Designing an antibody Fv against an SHS2 domain protein

The surface this antibody covers on its target, an SHS2 domain-containing protein from Chloroflexota, has three parts: a helix rich in charged and polar side chains, the loop that follows it, and neighbouring strands with exposed valines. All structures and binding changes described here come from computation, and none has been measured.

Target sequence: MSKRSTLTSIDVGTTKICTTTADVSDGGDVRVTGVGVTPSRGLHKGLVVNINEAKEAIRESVRKAEQASDFKVESAYVGVTGSPKPTEISLVSW

Starting Fv: VH: QVQLQETGGGLVQPGASMKLSCKASGFEYKIRYIYWVRQRPGQGLEWVAWIAFDDGETDYNDKVKGRATITRDTSSNTAYLQMSSLTSEDTAVYYCARTRYPLAYWGQGTTVTVSS VL: DIVLTQTPLTLPVSPGQRATISCRASQSFSDSDYILLQWYQQKPGQPPKLLVYWASNLESGVPARFSGSGSGTDFTLTIHPVEPEDFATYFCQQFEYYPYTFGGGTKLEIK

A model of the two together, with the target as the first chain:
Amino acid sequence: MSKRSTLTSIDVGTTKICTTTADVSDGGDVRVTGVGVTPSRGLHKGLVVNINEAKEAIRESVRKAEQASDFKVESAYVGVTGSPKPTEISLVSW
Amino acid sequence: QVQLQETGGGLVQPGASMKLSCKASGFEYKIRYIYWVRQRPGQGLEWVAWIAFDDGETDYNDKVKGRATITRDTSSNTAYLQMSSLTSEDTAVYYCARTRYPLAYWGQGTTVTVSS
Amino acid sequence: DIVLTQTPLTLPVSPGQRATISCRASQSFSDSDYILLQWYQQKPGQPPKLLVYWASNLESGVPARFSGSGSGTDFTLTIHPVEPEDFATYFCQQFEYYPYTFGGGTKLEIK
Repeated sequence: MSKRSTLTSIDVGTTKICTTTADVSDGGDVRVTGVGVTPSRGLHKGLVVNINEAKEAIRESVRKAEQASDFKVESAYVGVTGSPKPTEISLVSW
Repeated sequence: QVQLQETGGGLVQPGASMKLSCKASGFEYKIRYIYWVRQRPGQGLEWVAWIAFDDGETDYNDKVKGRATITRDTSSNTAYLQMSSLTSEDTAVYYCARTRYPLAYWGQGTTVTVSS
Repeated sequence: DIVLTQTPLTLPVSPGQRATISCRASQSFSDSDYILLQWYQQKPGQPPKLLVYWASNLESGVPARFSGSGSGTDFTLTIHPVEPEDFATYFCQQFEYYPYTFGGGTKLEIK
């Protein structure tokens, strides 16, 4: 019996948003299962200037990764260009 | 034993409607997305529509938008494609497909022939 | 819509030779390590079979004589050596931009 965890990261860059899903095995091996890339919207120099556009761009990126992996993304680690640390967020309400 | 089975094809008159079914079985995980892809005789592949099983979100190829409706029944793991105002341009083998790394699982297809 | 243009439309080859099939996209794909461009094989009366995903990754169970490469707008599928069972039609497909699209196909024929 093997146990796998699926992790999701969202990299919010100045020009594009990249969502990556991956399976992580008990031995720590990582296999990317899905990728979604979408142009960034609602940001200026790392600052959110239109929250609704930013959320829509992130949601589109997430949906593309879900479609590639056939995996429902309910939470993700989010990194934003210019921010020192990624933050885990829940995507259930989005 | 992953399987996708399309049904509902056959001969239809121009201007009529059709409804195709795609039943999925043998998957360990809850179905998230089903795609319909068609292939005209001697031609390439064309995406028709997809549906997300969790929230019912859909999208359609512009060629069928306005006359196609994709739905699902989550309890039976079945997706449906309904199209109206059929023309000879809709004559094709209709496949349903599912991802694991895009579109790795395909049904055998069901043939729709539109002729008078 | 992203148009995927495949060349040639028909490729006659003899078993044992190299076949090279091209797919050109009307827009460049992202610079990431994950280029969402796939290759499929289809034999008459059968559904498509996935061969290569993300431009260069071989699907499980696909023989090593198949390989994919490319970036930006230009992608290739190479078969070397061609075996008798490889005579089929090959399609590229992109999964990065909505709507998802397929190339028009390349028929690999016995010479």

Numbering runs sequentially along each chain rather than following an antibody scheme. Binder residues and mutations are marked VH or VL, and unmarked residues belong to the target. Each round mutates the incumbent, the best design so far, and is judged against it.

1. Q: What does VH Tyr33Gly/Thr99Asn do? VH Tyr33, in CDR-H1, hydrogen-bonds to Arg63 and Glu66, lies against Glu66 and Gln67, and bonds to Asp70 through its backbone. VH Thr99, in CDR-H3, touches Gln67 and hydrogen-bonds to its backbone. A: The pair is predicted to diminish binding. The asparagine keeps the threonine's contacts and also reaches Ala68, while the glycine retains only the backbone bond to Asp70. Losing the ring is the likelier cause, though the two mutations are not tested separately.

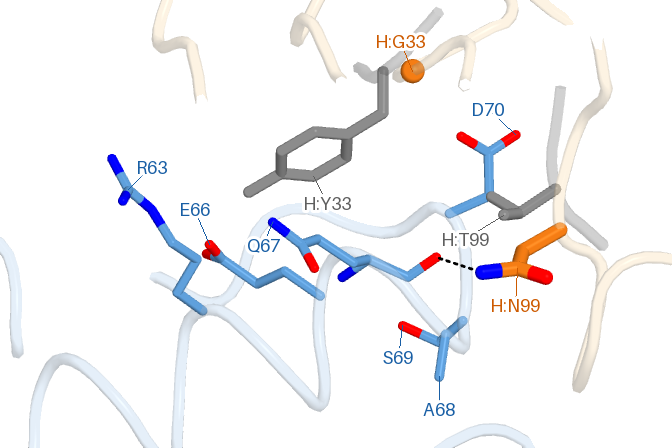
VH Tyr33Gly/Thr99Asn near Arg63, Glu66, Gln67 and Asp70, with old side chains in gray, new ones in orange and target residues in blue. These views use one predicted model apiece and draw its polar contacts as dashes; some don't hold up in repeat predictions, and the text doesn't count them.

2. Q: How does VH Arg32Asp/VL Tyr98Asp fare? VH Arg32, in CDR-H1, rests against the loop at Asp70 and Lys72 and bonds to Asp70 through its backbone. VL Tyr98, in CDR-L3, covers Lys64 and Gln67 and hydrogen-bonds to the latter. A: Predicted binding is greatly diminished, and the Fv can no longer be placed reliably. Two long side chains give way to short acids, one beside the acidic Asp70, so lost contact and charge repulsion may both contribute.

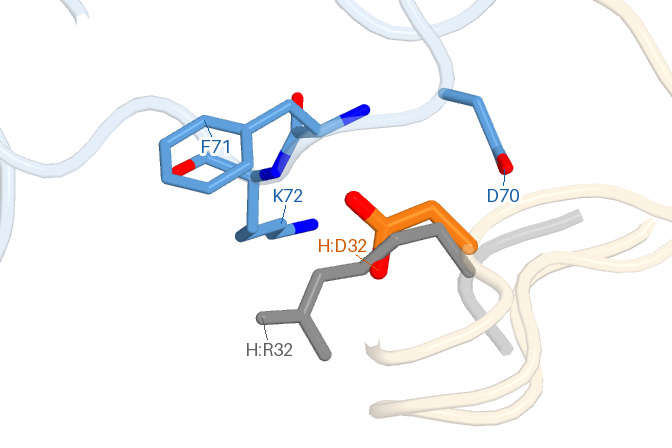
VH Arg32Asp beside Asp70, Phe71 and Lys72.

3. Q: What comes of VH Tyr29Gln/Tyr33Ala? VH Tyr29, in CDR-H1, only grazes Arg4, whereas VH Tyr33 spans the helix from Arg63 to Gln67. A: This combination is predicted to diminish binding sharply, with no dependable bound arrangement. Suspicion falls mainly on the alanine, which replaces a much more engaged residue, but the glutamine may share the blame.

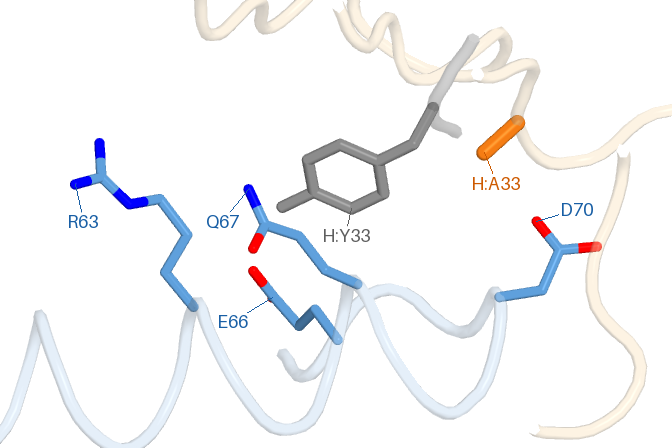
VH Tyr33Ala with Arg63, Glu66, Gln67 and Asp70.

4. Q: What about VL Ser30Thr? The serine, in CDR-L1, brushes Lys16 and Val37 on the strands. A: Predicted binding is essentially unchanged, so the starting design remains the incumbent. Threonine's extra methyl group makes fuller contact with both residues, but apparently adds too little at this edge of the site to matter.

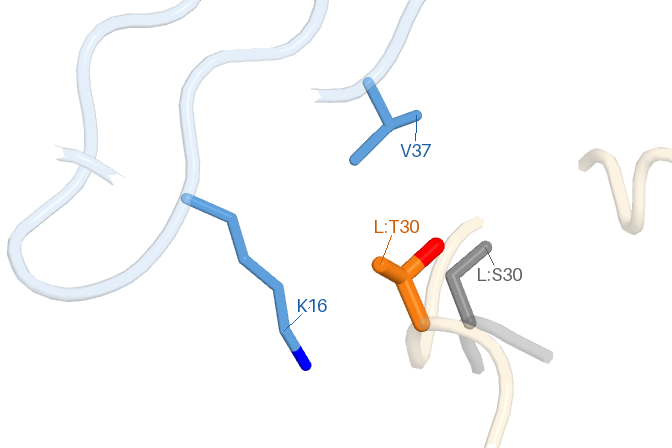
VL Ser30Thr next to Lys16 and Val37.

5. Q: What happens with VL Glu96Thr/Tyr98Val? In CDR-L3, the backbone of VL Glu96 hydrogen-bonds to Lys64, and VL Tyr98 lies over Lys64 and Gln67. A: Together they are predicted to diminish binding, and the docking becomes uncertain. Valine lacks tyrosine's reach and hydroxyl, while threonine removes a negative charge near Lys64. Either change could be responsible.

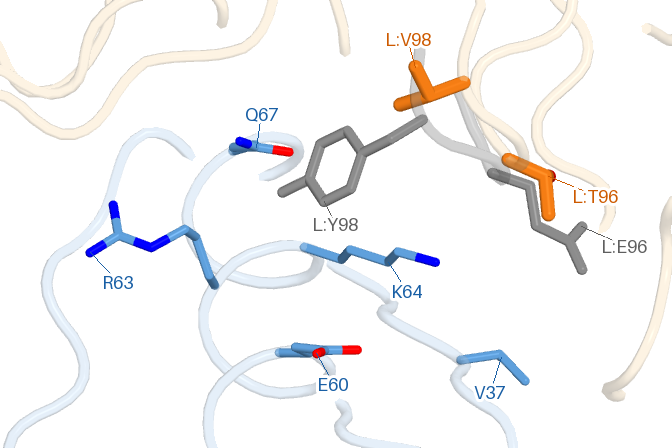
VL Glu96Thr/Tyr98Val with Val37, Glu60, Lys64 and Gln67.

6. Q: What is the effect of VH Tyr33Asp alone? The tyrosine sets its ring against Glu66 and Gln67 and hydrogen-bonds to Arg63 and Glu66. A: It is predicted to diminish binding severely, leaving no trustworthy model of the complex. This isolates the importance of the position. Like glycine and alanine, aspartate probably cannot replace the ring's broad contact, and it also brings a negative charge near Glu66 and Asp70.

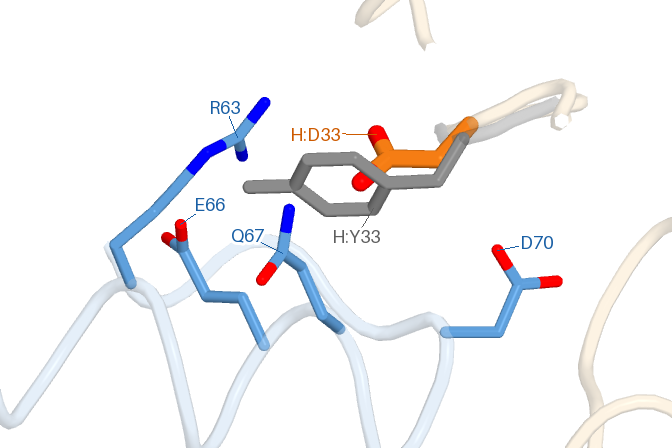
VH Tyr33Asp facing Arg63, Glu66, Gln67 and Asp70.

7. Q: How does VH Trp50Ser compare with the incumbent? The tryptophan, in CDR-H2, leans on Arg63 and Gln67. A: Serine is predicted to diminish binding, and the Fv's position becomes doubtful. A broad indole can shelter the long side chains of arginine and glutamine, and serine is presumably too small to do so.

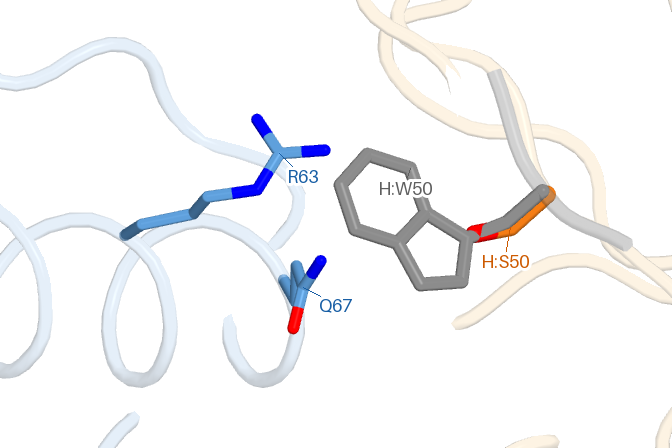
VH Trp50Ser opposite Arg63 and Gln67.

8. Q: And VH Arg32Tyr/Trp50Ser together? The arginine contacts Asp70 and Lys72 on the loop, and the tryptophan contacts Arg63 and Gln67 on the helix. A: Binding is predicted to diminish steeply, again without a reliable placement. The drop exceeds that for VH Trp50Ser alone, suggesting that VH Arg32 makes its own contribution. Tyrosine offers bulk but lacks the flexibility and positive charge that may suit the area around Asp70.

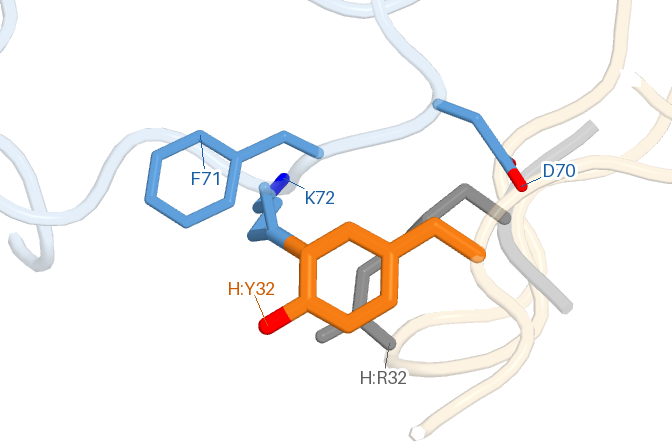
VH Arg32Tyr alongside Asp70, Phe71 and Lys72.

9. Q: What does VH Tyr101Trp bring? This CDR-H3 tyrosine hydrogen-bonds to Arg31 on a strand, and its backbone bonds to that of Ala68 on the helix. A: It is predicted neither to boost nor to diminish binding appreciably, and is not kept. The tryptophan loses those bonds but settles against Arg31 and Thr33, which seems an even trade.

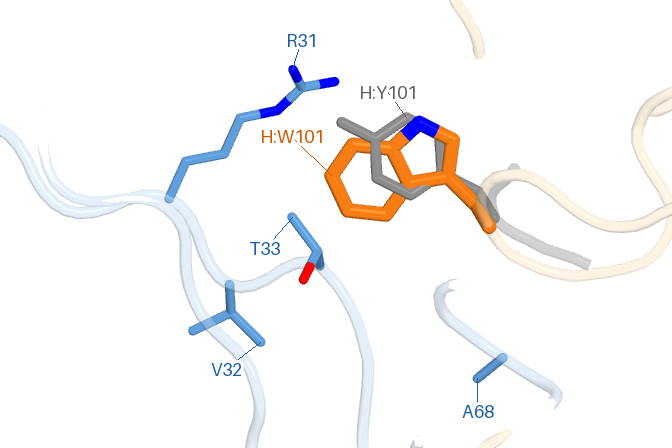
VH Tyr101Trp among Arg31, Val32, Thr33 and Ala68.

10. Q: How about VH Tyr101Phe? It removes just the hydroxyl with which the tyrosine bonds to Arg31. A: Predicted binding holds level, and the incumbent stays. The phenylalanine touches Arg31 and Thr33 and preserves the backbone bond to Ala68, while VH Tyr33 gains contact with Arg63. The hydroxyl appears dispensable.

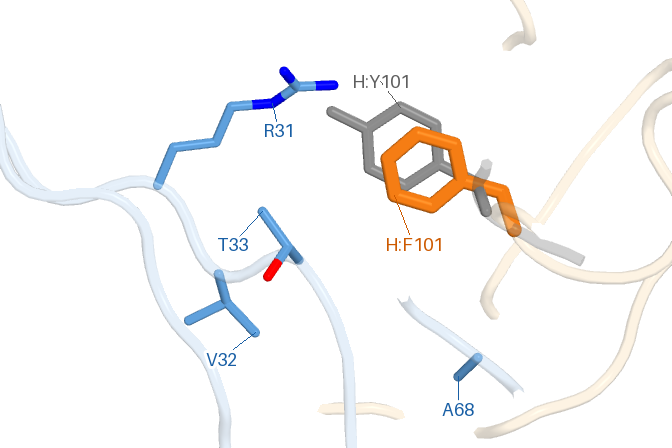
VH Tyr101Phe near Arg31, Val32, Thr33 and Ala68.

11. Q: What follows from VH Glu57Trp? The glutamate, in CDR-H2, forms salt bridges with Arg59 and Arg63 and rests against the latter. A: Little change in binding is predicted, and the mutation is set aside. The tryptophan gives up the salt bridges but still lies against Arg63. Exposed charge pairs often contribute little because water competes for them, and the ring may make up any difference.

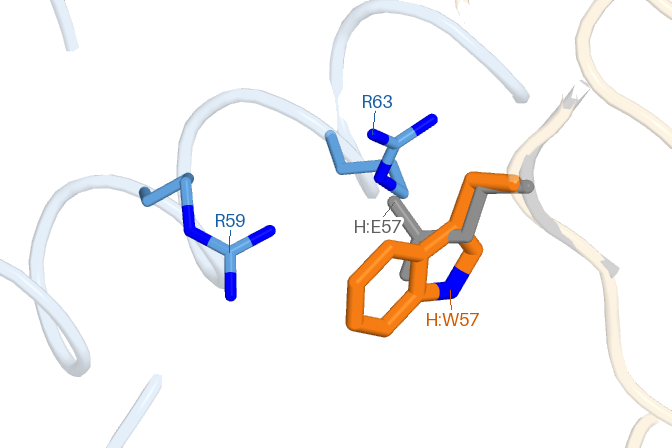
VH Glu57Trp beside Arg59 and Arg63.

12. Q: What does VH Thr99Ser/Pro102Ala do to CDR-H3? The threonine touches Gln67 and bonds to its backbone, and the proline just skims Ala68. A: The pair is predicted to boost binding and becomes the new incumbent. The serine hydrogen-bonds to the backbones of both Gln67 and Ala68, the alanine remains a marginal contact, and VH Tyr29 moves against Arg4. A small hydroxyl side chain may fit the helix end more closely, or removing proline may let the loop relax. Neither mutation can be credited alone.

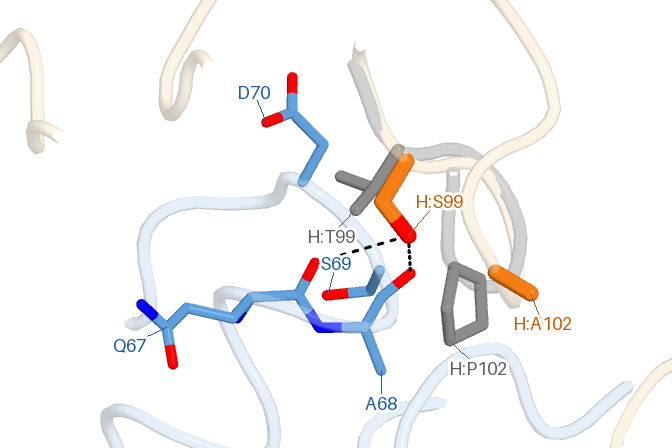
VH Thr99Ser/Pro102Ala by Gln67, Ala68, Ser69 and Asp70.

13. Q: How does the new incumbent respond to VH Tyr33Leu/VL Ser30Lys? The tyrosine now lies against Arg63, Glu66 and Gln67 with its hydrogen bonds intact, and the serine touches Val37. A: Predicted binding is heavily diminished, and no convincing docked structure emerges. Leucine is hydrophobic but has neither a flat ring nor a hydroxyl, so the loss fits the earlier replacements of VH Tyr33. The new lysine could also be repelled by Lys16.

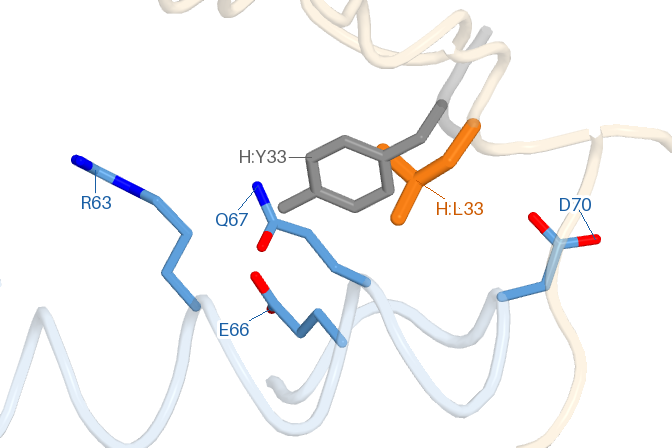
VH Tyr33Leu with Arg63, Glu66, Gln67 and Asp70.

14. Q: What results from VH Ser99Arg/VL Tyr98Lys? The serine bonds to the backbones of Gln67 and Ala68. The tyrosine stretches over Glu60, Lys64 and Gln67, hydrogen-bonding to the last. A: These mutations are predicted to diminish binding. The arginine touches Gln67 and Ala68 without the serine's bonds, and the lysine finds no lasting partner. Nearby, VH Tyr35 loses a bond to the Gln67 backbone, although VH Asp54 gains a salt bridge with Arg63. Crowding at the helix end and loss of the ring are both plausible causes.

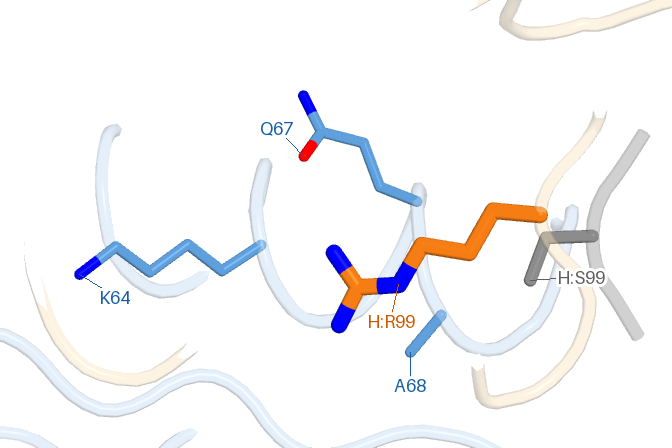
VH Ser99Arg near Lys64, Gln67 and Ala68.

15. Q: What does the charge reversal VL Asp31Lys do? The aspartate, in CDR-L1, makes only glancing contact with Lys16. A: It is predicted to leave binding much as it was, and is not carried forward. The lysine has no persistent contact with the target and can probably turn toward solvent, away from Lys16.

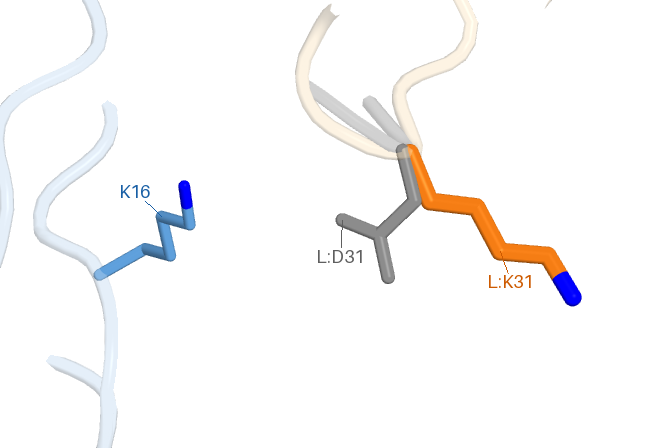
VL Asp31Lys in the vicinity of Lys16.

16. Q: What about VH Tyr101Arg? In the incumbent, the tyrosine hydrogen-bonds to Arg31, touches Thr33 and pairs its backbone with that of Ala68. A: Arginine is predicted to boost binding, and this variant takes over as incumbent. Its side chain bonds to the backbone of Val32 and lies against Thr33, while its backbone bonds to those of Thr33 and Ala68. The light chain shifts too: VL Leu36 and VL Glu96 reach Val37, and VL Trp54 trades Thr33 for Val35. VH Ser99 lets go of Gln67, and VH Tyr29 leaves Arg4. A long, flexible hydrogen-bond donor seems to engage the strand backbone in a way the aromatic residues do not, despite the positive Arg31 nearby.

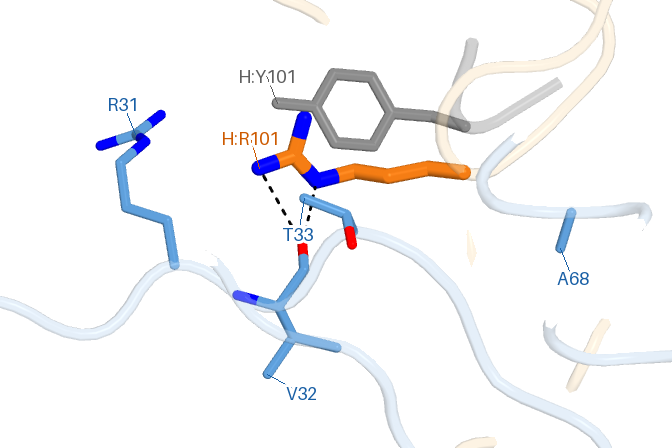
VH Tyr101Arg with Arg31, Val32, Thr33 and Ala68.

17. Q: How does VH Tyr29Asp fare? The tyrosine now rests against Asp70. A: Predicted binding hardly moves, so the incumbent stands. The aspartate has no stable contact with the target, which suggests this position is peripheral.

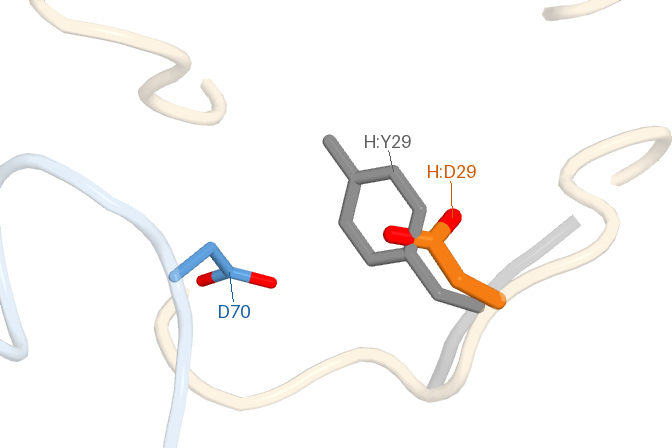
VH Tyr29Asp near Asp70.

The best design overall is the one from round 16, carrying VH Thr99Ser/Tyr101Arg/Pro102Ala. These CDR-H3 mutations are together predicted to boost binding greatly over the starting Fv, although the modelled interface is only moderately certain.

Final Fv: VH: QVQLQETGGGLVQPGASMKLSCKASGFEYKIRYIYWVRQRPGQGLEWVAWIAFDDGETDYNDKVKGRATITRDTSSNTAYLQMSSLTSEDTAVYYCARSRRALAYWGQGTTVTVSS VL: DIVLTQTPLTLPVSPGQRATISCRASQSFSDSDYILLQWYQQKPGQPPKLLVYWASNLESGVPARFSGSGSGTDFTLTIHPVEPEDFATYFCQQFEYYPYTFGGGTKLEIK

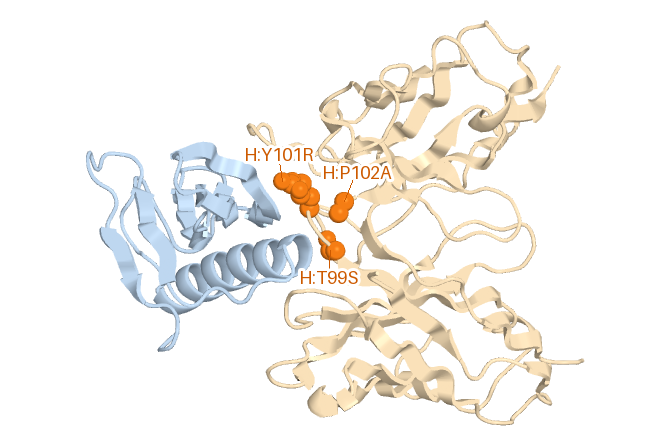
The final complex, with the target in pale blue, the binder in pale orange and the side chains that differ from the start as orange spheres.

For this target, the predictions favor aromatic side chains over the helix from Arg63 to Gln67. VH Tyr33 has the strongest support, followed by VH Trp50. VL Tyr98 also looks worth keeping, though it is only ever changed alongside another residue. At the loop, the predictions favor retaining VH Arg32 beside Asp70. In CDR-H3 they favor side chains that hydrogen-bond to the target's backbone: a small serine at VH 99, paired with alanine at VH 102, for the helix end, and a long arginine at VH 101 for the strand.

The final model also has VL Tyr34, VL Leu36 and VL Trp54 covering the strand valines, and salt bridges from VH Asp54 to Lys72, VH Arg98 to Asp70 and VH Arg100 to Asp23, but none of these residues is tested by mutation. The single substitutions tried at VH 29, VH 57, VL 30 and VL 31 make little predicted difference. The changes to avoid are small or aliphatic replacements for the rings over the helix, acids at VH 32 or VH 33, and probably bulk at VH 99.